# Mutating a nanobody against YhcF

The target is YhcF, a DNA-binding transcriptional regulator of the GntR family: MIDEGKPIFVQIAEQIEDDIIDGVYPAETQVPSTNEFAAFYRINPATAGKGVNLLVDDGILYKKRGIGMFVSDGARERLVAKRRDAFSDEYLRPLLAEAAKLGIGAEQLTRMIQTAADERPATPHIQTTPTASPSKGVSA

The starting nanobody, numbered sequentially rather than by an antibody scheme: QLQLVESGGGLVQAGGSMRLSCAASGTISARVMGWHRQAPGKQRELVAKILGSITSYDDSVKGRFTISRDNTKNTVYLQMNSLKVEDTAVYYCAARSDSGGAYDYWGQGTQVTVSS

Predicted complex (target, then binder):
């Protein structure tokens, strides 16, 4: 589904990243072409290409000339590491800032987090392909 | 070259559920895969399609049908819930060609009959 708050090419790039993190596109496997994304979303191929090229430029994907685009070795691990490095700034610090405004101390916040985690619906067991063994780090 | 084989069809009462499977002879992970159906006397219509984890549905089935895939088994599924008599049709699994465009690969179809 297209989010009107972001350019579509950014949404395409983020969707591919999410799929890599979630194991939908394992390392060294082919990802959909720009034409496939353009056809699926019914958008201009140049726009779809812009999104995919962000990932090629970042080394998350690579091109095999005449064949298509493939997930780079280690891409999943790099994406996970990047998101972990950003986790505090993007989620934890804003949470703490808002808690401070509302007078929620750290002990109370910890209890709220635990309660919310205990109330979270059980994640359905999804039979996923095991991700390839981590090549350079701890797998999630 | 790519072969698609549907299974799972049959007779079901209205309000019931059924899951269709589509086994592919080769890798489907980078392809748009779709389920189409053709009711008696009607044109074949797209019901659902999937690319990676992204899905799209015809309005008549949205909220009742779920398309999914298992790339390790080269298989696409259609979970059909809250079935209606109007859902009676031959259901076809289809795959797009590598270069985009129309669906180039089709299964033989599986009959789904919803009785009231």
């Amino acid at each position: 589904m297209i989010d009107e708050g972001k350019p579509i090419f950014v949404q395409i790039a983020e969707q591919i990243e999410d799929d890599i993190i979630d194991g939908v596109y394992p390392a060294e496997t082919q990802v959909p072409s720009t034409n496939e994304f353009a056809a699926f979303y019914r958008i201009n191929p140049a726009t779809a290409g812009k999104g995919v090229n962000l990932l090629v430029d970042d080394g998350i994907l690579y091109k095999k000339r005449g064949i298509g685009m493939f997930v780079s070795d280690g891409a999943r691990e790099r994406l996970v590491a990047k998101r972990r490095d950003a986790f505090s700034d993007e989620y934890l610090r804003p949470l703490l800032a808002e808690a401070a405004k509302l007078g929620i101390g750290a002990e109370q916040l910890t209890r709220m987090i635990q309660t919310a985690a205990d109330e979270r619906p059980a994640t359905p067991h999804i039979q996923t392909t095991p991700t390839a063994s981590p090549s350079k780090g701890v797998s999630a | 070259q790519l072969q698609l084989v549907e299974s799972g069809g049959g007779l079901v009462q209205a309000g019931g559920s059924m899951r269709l499977s589509c086994a592919a002879s080769g890798t489907i992970s980078a392809r748009v895969m779709g389920w189409h159906r053709q009711a008696p006397g009607k044109q074949r219509e797209l019901v659902a399609k999937i690319l990676g984890s992204i899905t799209s549905y015809d309005d008549s089935v949205k909220g009742r049908f779920t398309i999914s895939r298992d790339n390790t088994k080269n298989t696409v599924y259609l979970q059909m819930n809250s079935l209606k008599v109007e859902d009676t049709a031959v259901y076809y699994c289809a795959a797009r060609s590598d270069s985009g465009g129309a669906y180039d690969y089709w299964g033989q179809g599986t009959q789904v009959t919803v009785s009231s």

All structures and binding outcomes here are computed predictions, not measurements.

## 1. Val32Arg, Ser53His, Thr55Val

True or false: Val32Arg, Ser53His and Thr55Val together change binding very little?

Prediction: False; binding deteriorates sharply.

In the parent sequence, the best design so far, Val32 rests against target Phe40, Thr55 grazes it, and Ser53 hydrogen-bonds to target Gln15 and Asp19. The variant cannot be placed reliably, perhaps because arginine and histidine crowd sites that suit smaller residues.

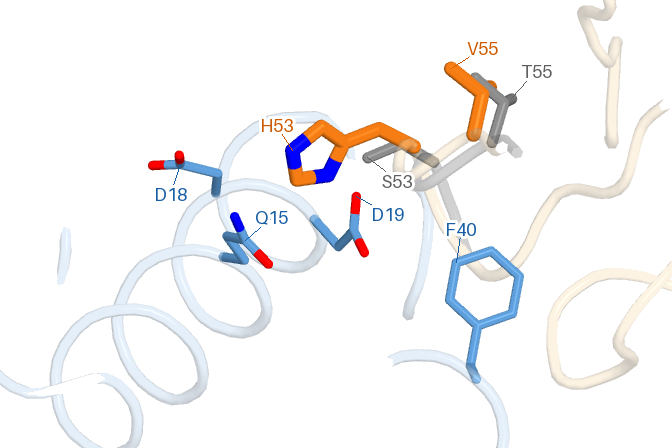
Ser53His and Thr55Val, with old side chains gray, new ones orange, and target Gln15, Asp19 and Phe40 blue. Here and below, any dashes link polar atoms that lie close in one sampled model; only those that persist from model to model count as bonds in the text.

## 2. Ile50Met, Gly52Lys

Would you call Ile50Met with Gly52Lys a gain or a loss for binding?

Prediction: Seemingly a large loss.

Ile50 only brushes target Phe40, while Gly52 lies just within reach of target Asp19, Val24 and Tyr25. No dependable binding arrangement emerges. Glycine has no side chain, so its site may lack room for lysine.

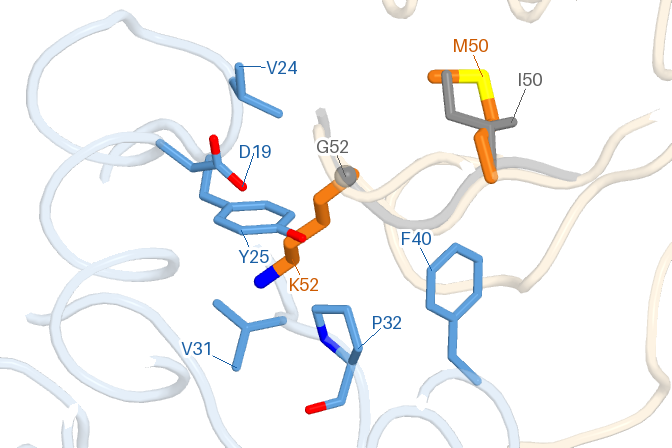
Gly52Lys and Ile50Met overlaid on the parent pose, near target Asp19, Tyr25 and Phe40.

## 3. Gly52Arg, Ser56Thr

What impact do Gly52Arg and Ser56Thr have on binding strength?

Prediction: It decreases greatly.

Both original residues touch the target only lightly, yet the variant finds no convincing fit. A second long side chain at binder position 52 strengthens the suspicion of crowding, although neither is tested alone.

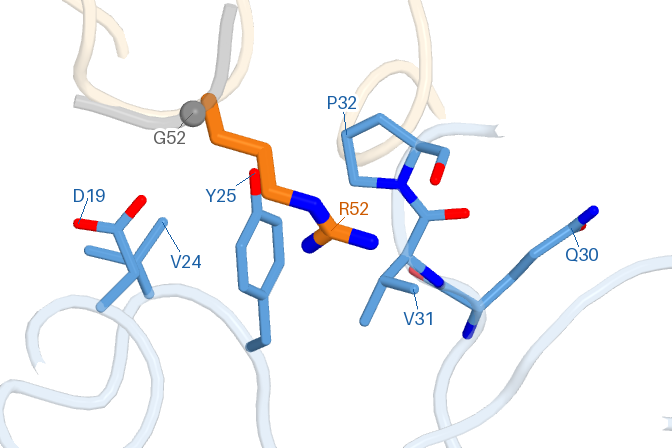
Gly52Arg overlaid on the parent pose, near target Asp19, Val24 and Tyr25.

## 4. Ser56Asp, Asp98Pro, Gly100Thr

True or false: Ser56Asp, Asp98Pro and Gly100Thr leave binding much as it is?

Prediction: False; binding improves, and all three mutations enter the parent sequence.

The binder shifts. Where Ser56 skimmed target Phe40, Asp56 sits against Phe40 and Gly137 and hydrogen-bonds to the Val138 backbone. Binder positions 98 and 100 lose their faint contacts with target Glu36. Removing Asp98 may ease repulsion from that glutamate, but the credit cannot be divided.

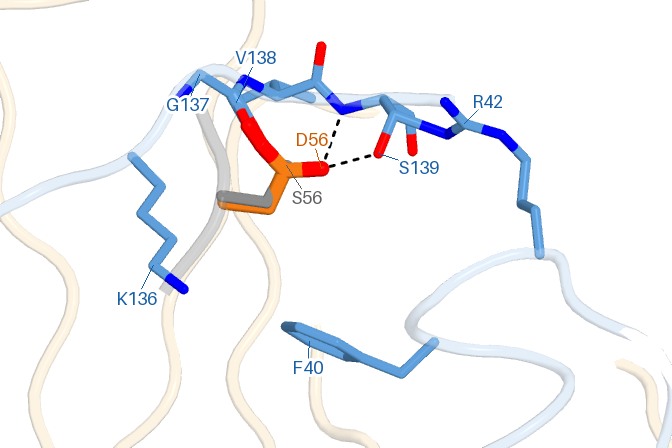
Ser56Asp with target Phe40, Arg42, Gly137 and Val138.

## 5. Val32Ile, Asp56Glu, Arg96Val

In your view, do Val32Ile, Asp56Glu and Arg96Val bring a gain or a loss?

Prediction: Seemingly a loss.

In a shifted pose, Glu56 trades the aspartate's contacts for a salt bridge to target Arg42. Meanwhile, target Glu36 loses both its salt bridge with binder Arg96 and its backbone hydrogen bond with binder position 32. These losses may outweigh the new pairing.

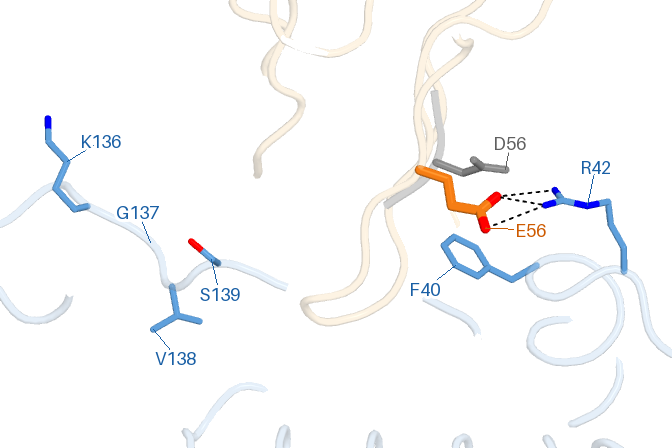
Asp56Glu with target Phe40, Arg42 and Val138.

## 6. Leu51Trp, Asp56Trp

Can you identify the effect of Leu51Trp and Asp56Trp?

Prediction: Binding strength falls steeply.

Leu51 nestles among target Pro32, Glu36, Phe37 and Phe40, and Asp56 also meets Phe40. With two tryptophans, the binder has no trustworthy placement. Even a largely hydrophobic patch has limited room, and these rings probably exceed it.

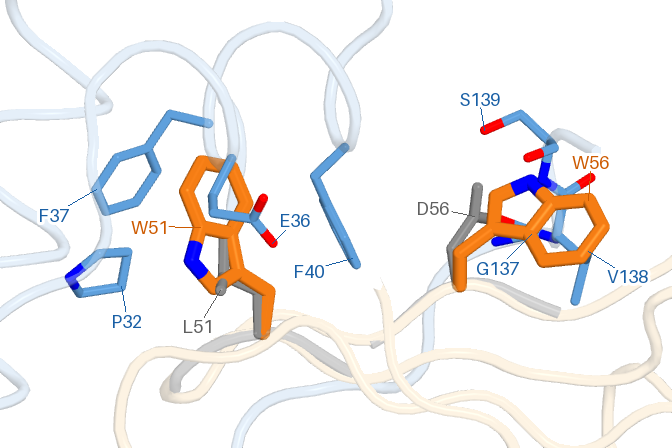
Leu51Trp and Asp56Trp overlaid on the parent pose, near target Pro32, Phe37, Phe40 and Val138.

## 7. Leu51Ile, Arg96Val

True or false: Leu51Ile with Arg96Val makes little difference to binding?

Prediction: False; binding improves, and this variant becomes the parent sequence.

Ile51 keeps target Pro32, Phe37 and Phe40 but releases Glu36, which Val96 touches without arginine's salt bridge. The pose shifts, and binder Pro98 and Ser99 gain backbone hydrogen bonds to target Asn35. These may compensate for lost packing, including binder Ile54 against target Tyr41 and binder Asp56 against target Phe40. Arg96Val also appears in variant 5, so the salt bridge seems dispensable in the company of suitable mutations.

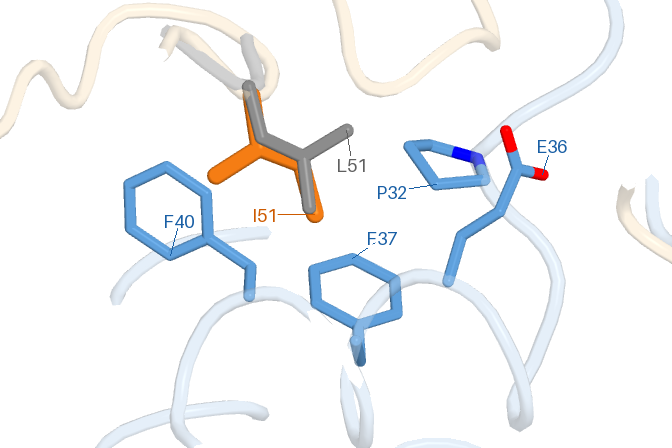
Leu51Ile with target Pro32, Glu36, Phe37 and Phe40.

## 8. Val32Tyr, Ser53Tyr, Gly101Asp

Would you expect a gain or a loss from Val32Tyr, Ser53Tyr and Gly101Asp?

Prediction: Seemingly a heavy loss.

Tyr53 leans on target Val24, giving up serine's hydrogen bonds to Gln15 and Asp19. Tyr32 adds contact with target Ala39, which Asp101 hardly reaches, while binder Ala30 leaves target Gln30, Val31 and Pro32. The rings plausibly disrupt a close fit.

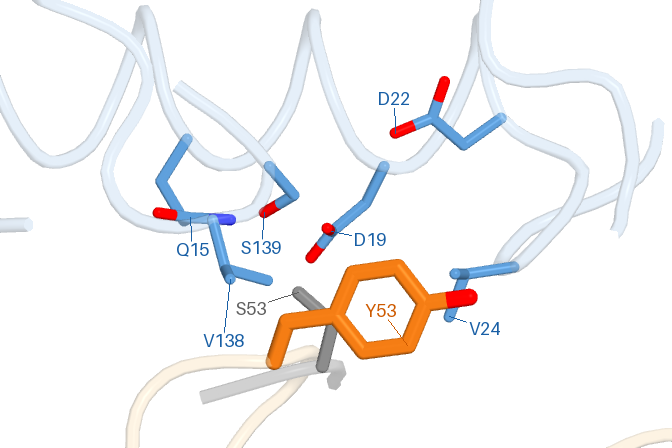
Ser53Tyr with target Gln15, Asp19 and Val24.

## 9. Ser29Ala, Ser53Gly, Gly101Val

How do Ser29Ala, Ser53Gly and Gly101Val affect binding strength?

Prediction: It decreases.

Gly53 retains the backbone hydrogen bond to target Asp19 but has no hydroxyl for the side-chain bonds to Gln15 and Asp19. Val101 settles against target Asn35 and Ala39, while binder Ser99 loses its bond to Asn35. Ala29 remains peripheral. Added packing apparently cannot repay the missing hydrogen bonds.

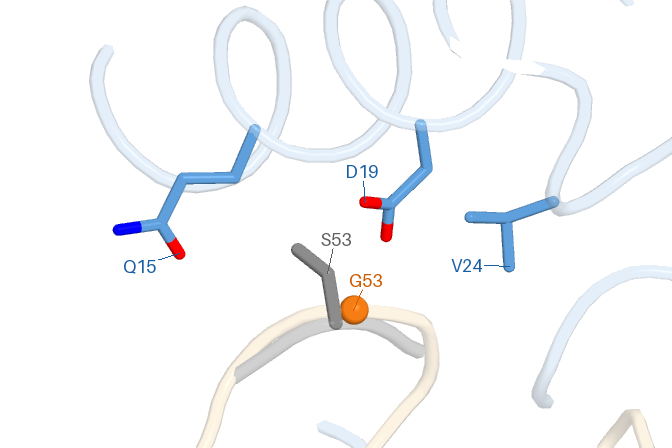
Ser53Gly with target Gln15, Asp19 and Val24.

## 10. Ile51Leu, Gly52Ser

True or false: binding hardly changes with Ile51Leu and Gly52Ser?

Prediction: False; binding deteriorates.

Leu51 regains target Glu36. Ser52 hydrogen-bonds to target Asp19 and touches Tyr25, but glycine's backbone bond to Tyr25 disappears, as does binder Ser53's backbone bond to Asp19. Despite new contacts elsewhere, even a small side chain may unsettle this turn.

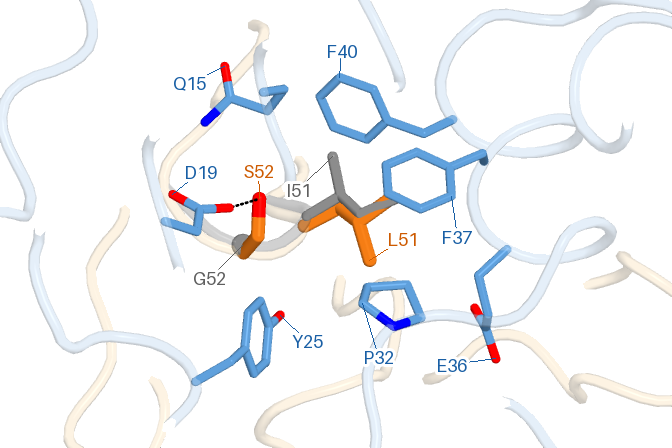
Ile51Leu and Gly52Ser near target Asp19, Tyr25 and Phe37, with the parent overlaid on the new pose.

## 11. Ile51Leu, Gly101Leu

Is Ile51Leu with Gly101Leu a gain or a loss, would you say?

Prediction: Seemingly a loss.

Leu51 again reaches target Glu36, and Leu101 presses against target Asn35 and Ala39, which glycine only skimmed. Binder Val96 loses Glu36, and binder Ser99 loses its bond to Asn35. Together with variant 9, this suggests that hydrophobic bulk at position 101 competes with that bond.

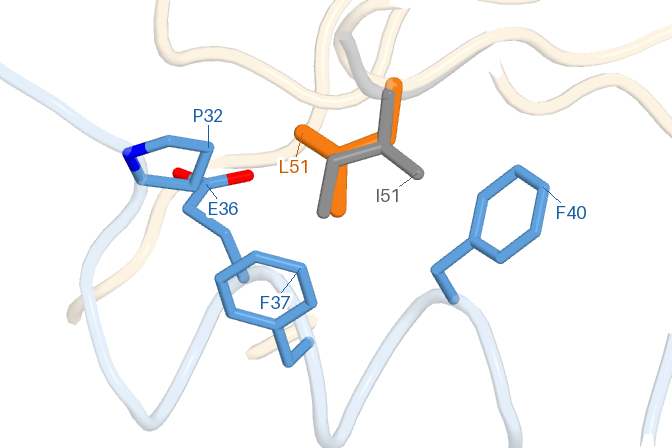
Ile51Leu with target Pro32, Glu36, Phe37 and Phe40.

## 12. Ser29Trp, Pro98Asn

What happens to binding strength with Ser29Trp and Pro98Asn?

Prediction: It drops.

Trp29 exchanges a glancing contact with target Tyr25 for packing against target Thr29. Asn98 preserves proline's contacts and adds a backbone hydrogen bond to target Ser33. The contacts do not explain the decline; losing proline's rigidity is one possibility.

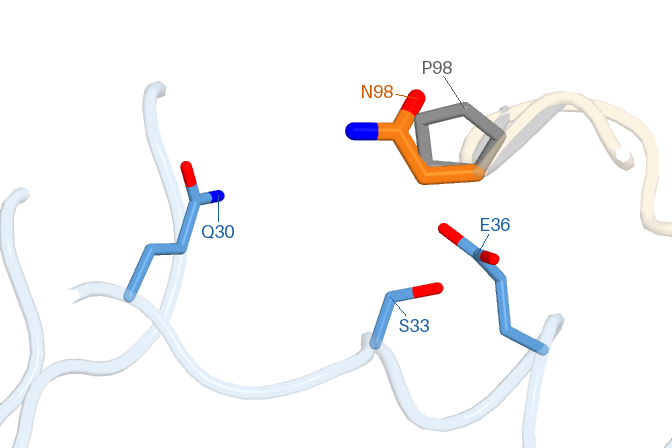
Pro98Asn with target Gln30, Ser33 and Glu36.

## 13. Ile54Ser, Tyr103Trp

True or false: Ile54Ser and Tyr103Trp change binding very little?

Prediction: True. The parent sequence stays as it is.

Ser54 keeps isoleucine's contact with target Phe40 but loses Gln15, and neither aromatic residue at binder position 103 steadily engages the target. A large hydrophobic side chain therefore seems optional at position 54.

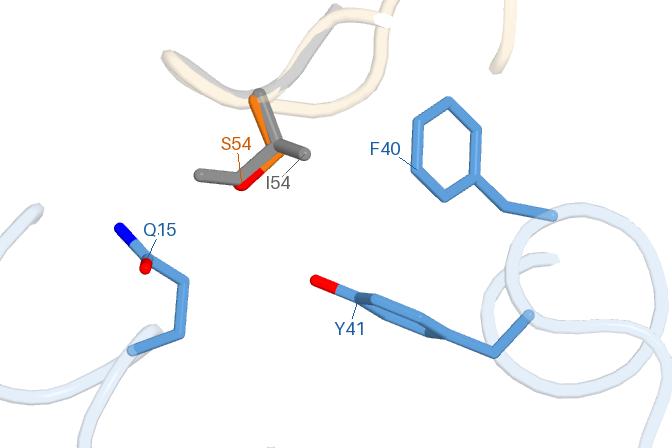
Ile54Ser with target Gln15, Phe40 and Tyr41.

## 14. Val32Ile, Ile54Ser, Pro98Tyr

Would you judge Val32Ile, Ile54Ser and Pro98Tyr a gain or a loss?

Prediction: Seemingly a large loss.

The binder moves. Ser54 gains a hydrogen bond to target Tyr41, and Asp56 a salt bridge to target Arg42. However, binder positions 98 and 99 lose their backbone bonds to target Asn35, and position 32 its bond to target Glu36. Since variant 13 tolerates Ile54Ser, suspicion falls on the other two mutations.

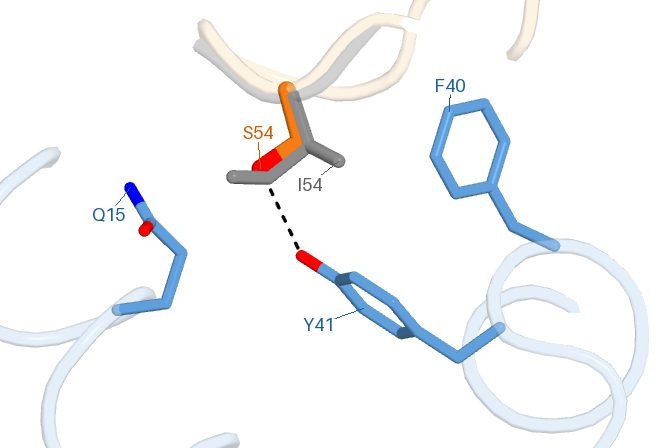
Ile54Ser near target Gln15, Phe40 and Tyr41, with the parent overlaid on the new pose.

## 15. Val32Ile, Asp56Ser, Asp104Glu

Can you identify the impact of Val32Ile, Asp56Ser and Asp104Glu?

Prediction: Binding strength decreases.

Ile32 keeps valine's contacts, Ser56 grazes target Phe40 as aspartate does, and position 104 still makes no stable contact. Only the packing of binder Val96 against target Glu36 disappears, which is a thin explanation. Val32Ile recurs in unfavorable variants, but never alone.

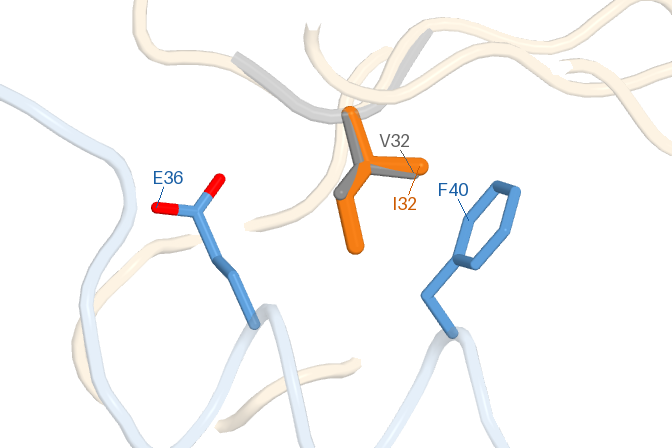
Val32Ile near target Glu36 and Phe40, with the parent overlaid on the new pose.

## 16. Arg31His, Ile51Lys, Ile54Leu

True or false: Arg31His, Ile51Lys and Ile54Leu have little effect on binding?

Prediction: False; binding deteriorates severely.

In the parent sequence, Arg31 forms a salt bridge with target Glu36, Ile51 meets target Pro32, Phe37 and Phe40, and Ile54 touches target Gln15 and Phe40. The variant yields no reliable complex. Putting lysine's charge in a hydrophobic patch is a likely cost, as is replacing arginine with mostly neutral histidine.

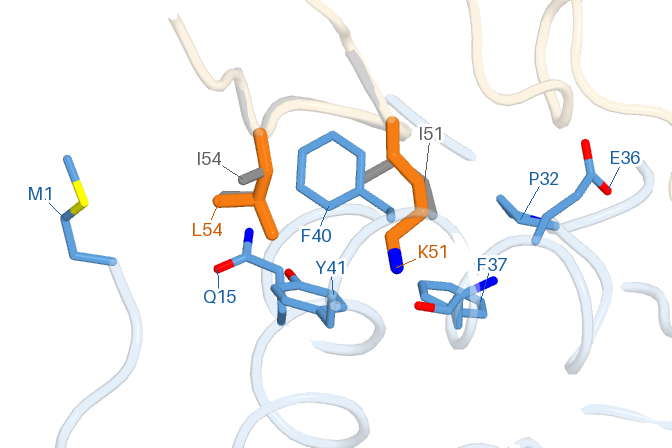
Ile51Lys and Ile54Leu overlaid on the parent pose, near target Gln15, Pro32, Phe37 and Phe40.

## What the predictions favor

The best design is variant 7, which carries Leu51Ile, Ser56Asp, Arg96Val, Asp98Pro and Gly100Thr. Its interface is modelled with confidence, and it is predicted to bind far better than the starting nanobody.

Its sequence is: QLQLVESGGGLVQAGGSMRLSCAASGTISARVMGWHRQAPGKQRELVAKIIGSITDYDDSVKGRFTISRDNTKNTVYLQMNSLKVEDTAVYYCAAVSPSTGAYDYWGQGTQVTVSS

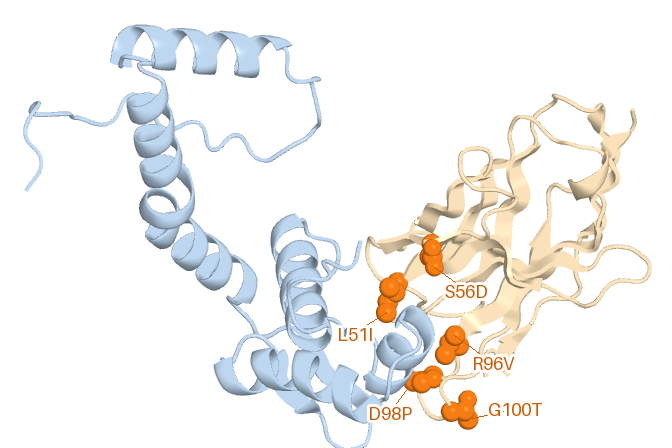
The final complex, with the target pale blue, the binder pale orange and the mutated side chains as orange spheres.

At the center, the predictions favor medium-sized hydrophobic side chains: binder Ile51 against target Pro32, Phe37 and Phe40, and binder Val32 against target Glu36 and Phe40. Binder Lys49 and Ile54 also flank Phe40, while the small Ala30 fits against target residues 30 to 32.

Around that center, they favor polar contacts from compact loops. Binder Gly52 makes a backbone bond to target Tyr25, and Ser53 offers a small hydroxyl to target Gln15 and Asp19. Binder Pro98 and Ser99 hold target Asn35 through backbone bonds, with glycine preferred nearby at 101. Binder Arg31 supplies a positive partner for target Glu36.

Because every variant combines mutations, these preferences remain inferences. The predictions argue against side chains at binder position 52, large rings or positive charges at 32 and 51, replacing Ser53 or Pro98, and extra packing that comes at the expense of existing hydrogen bonds.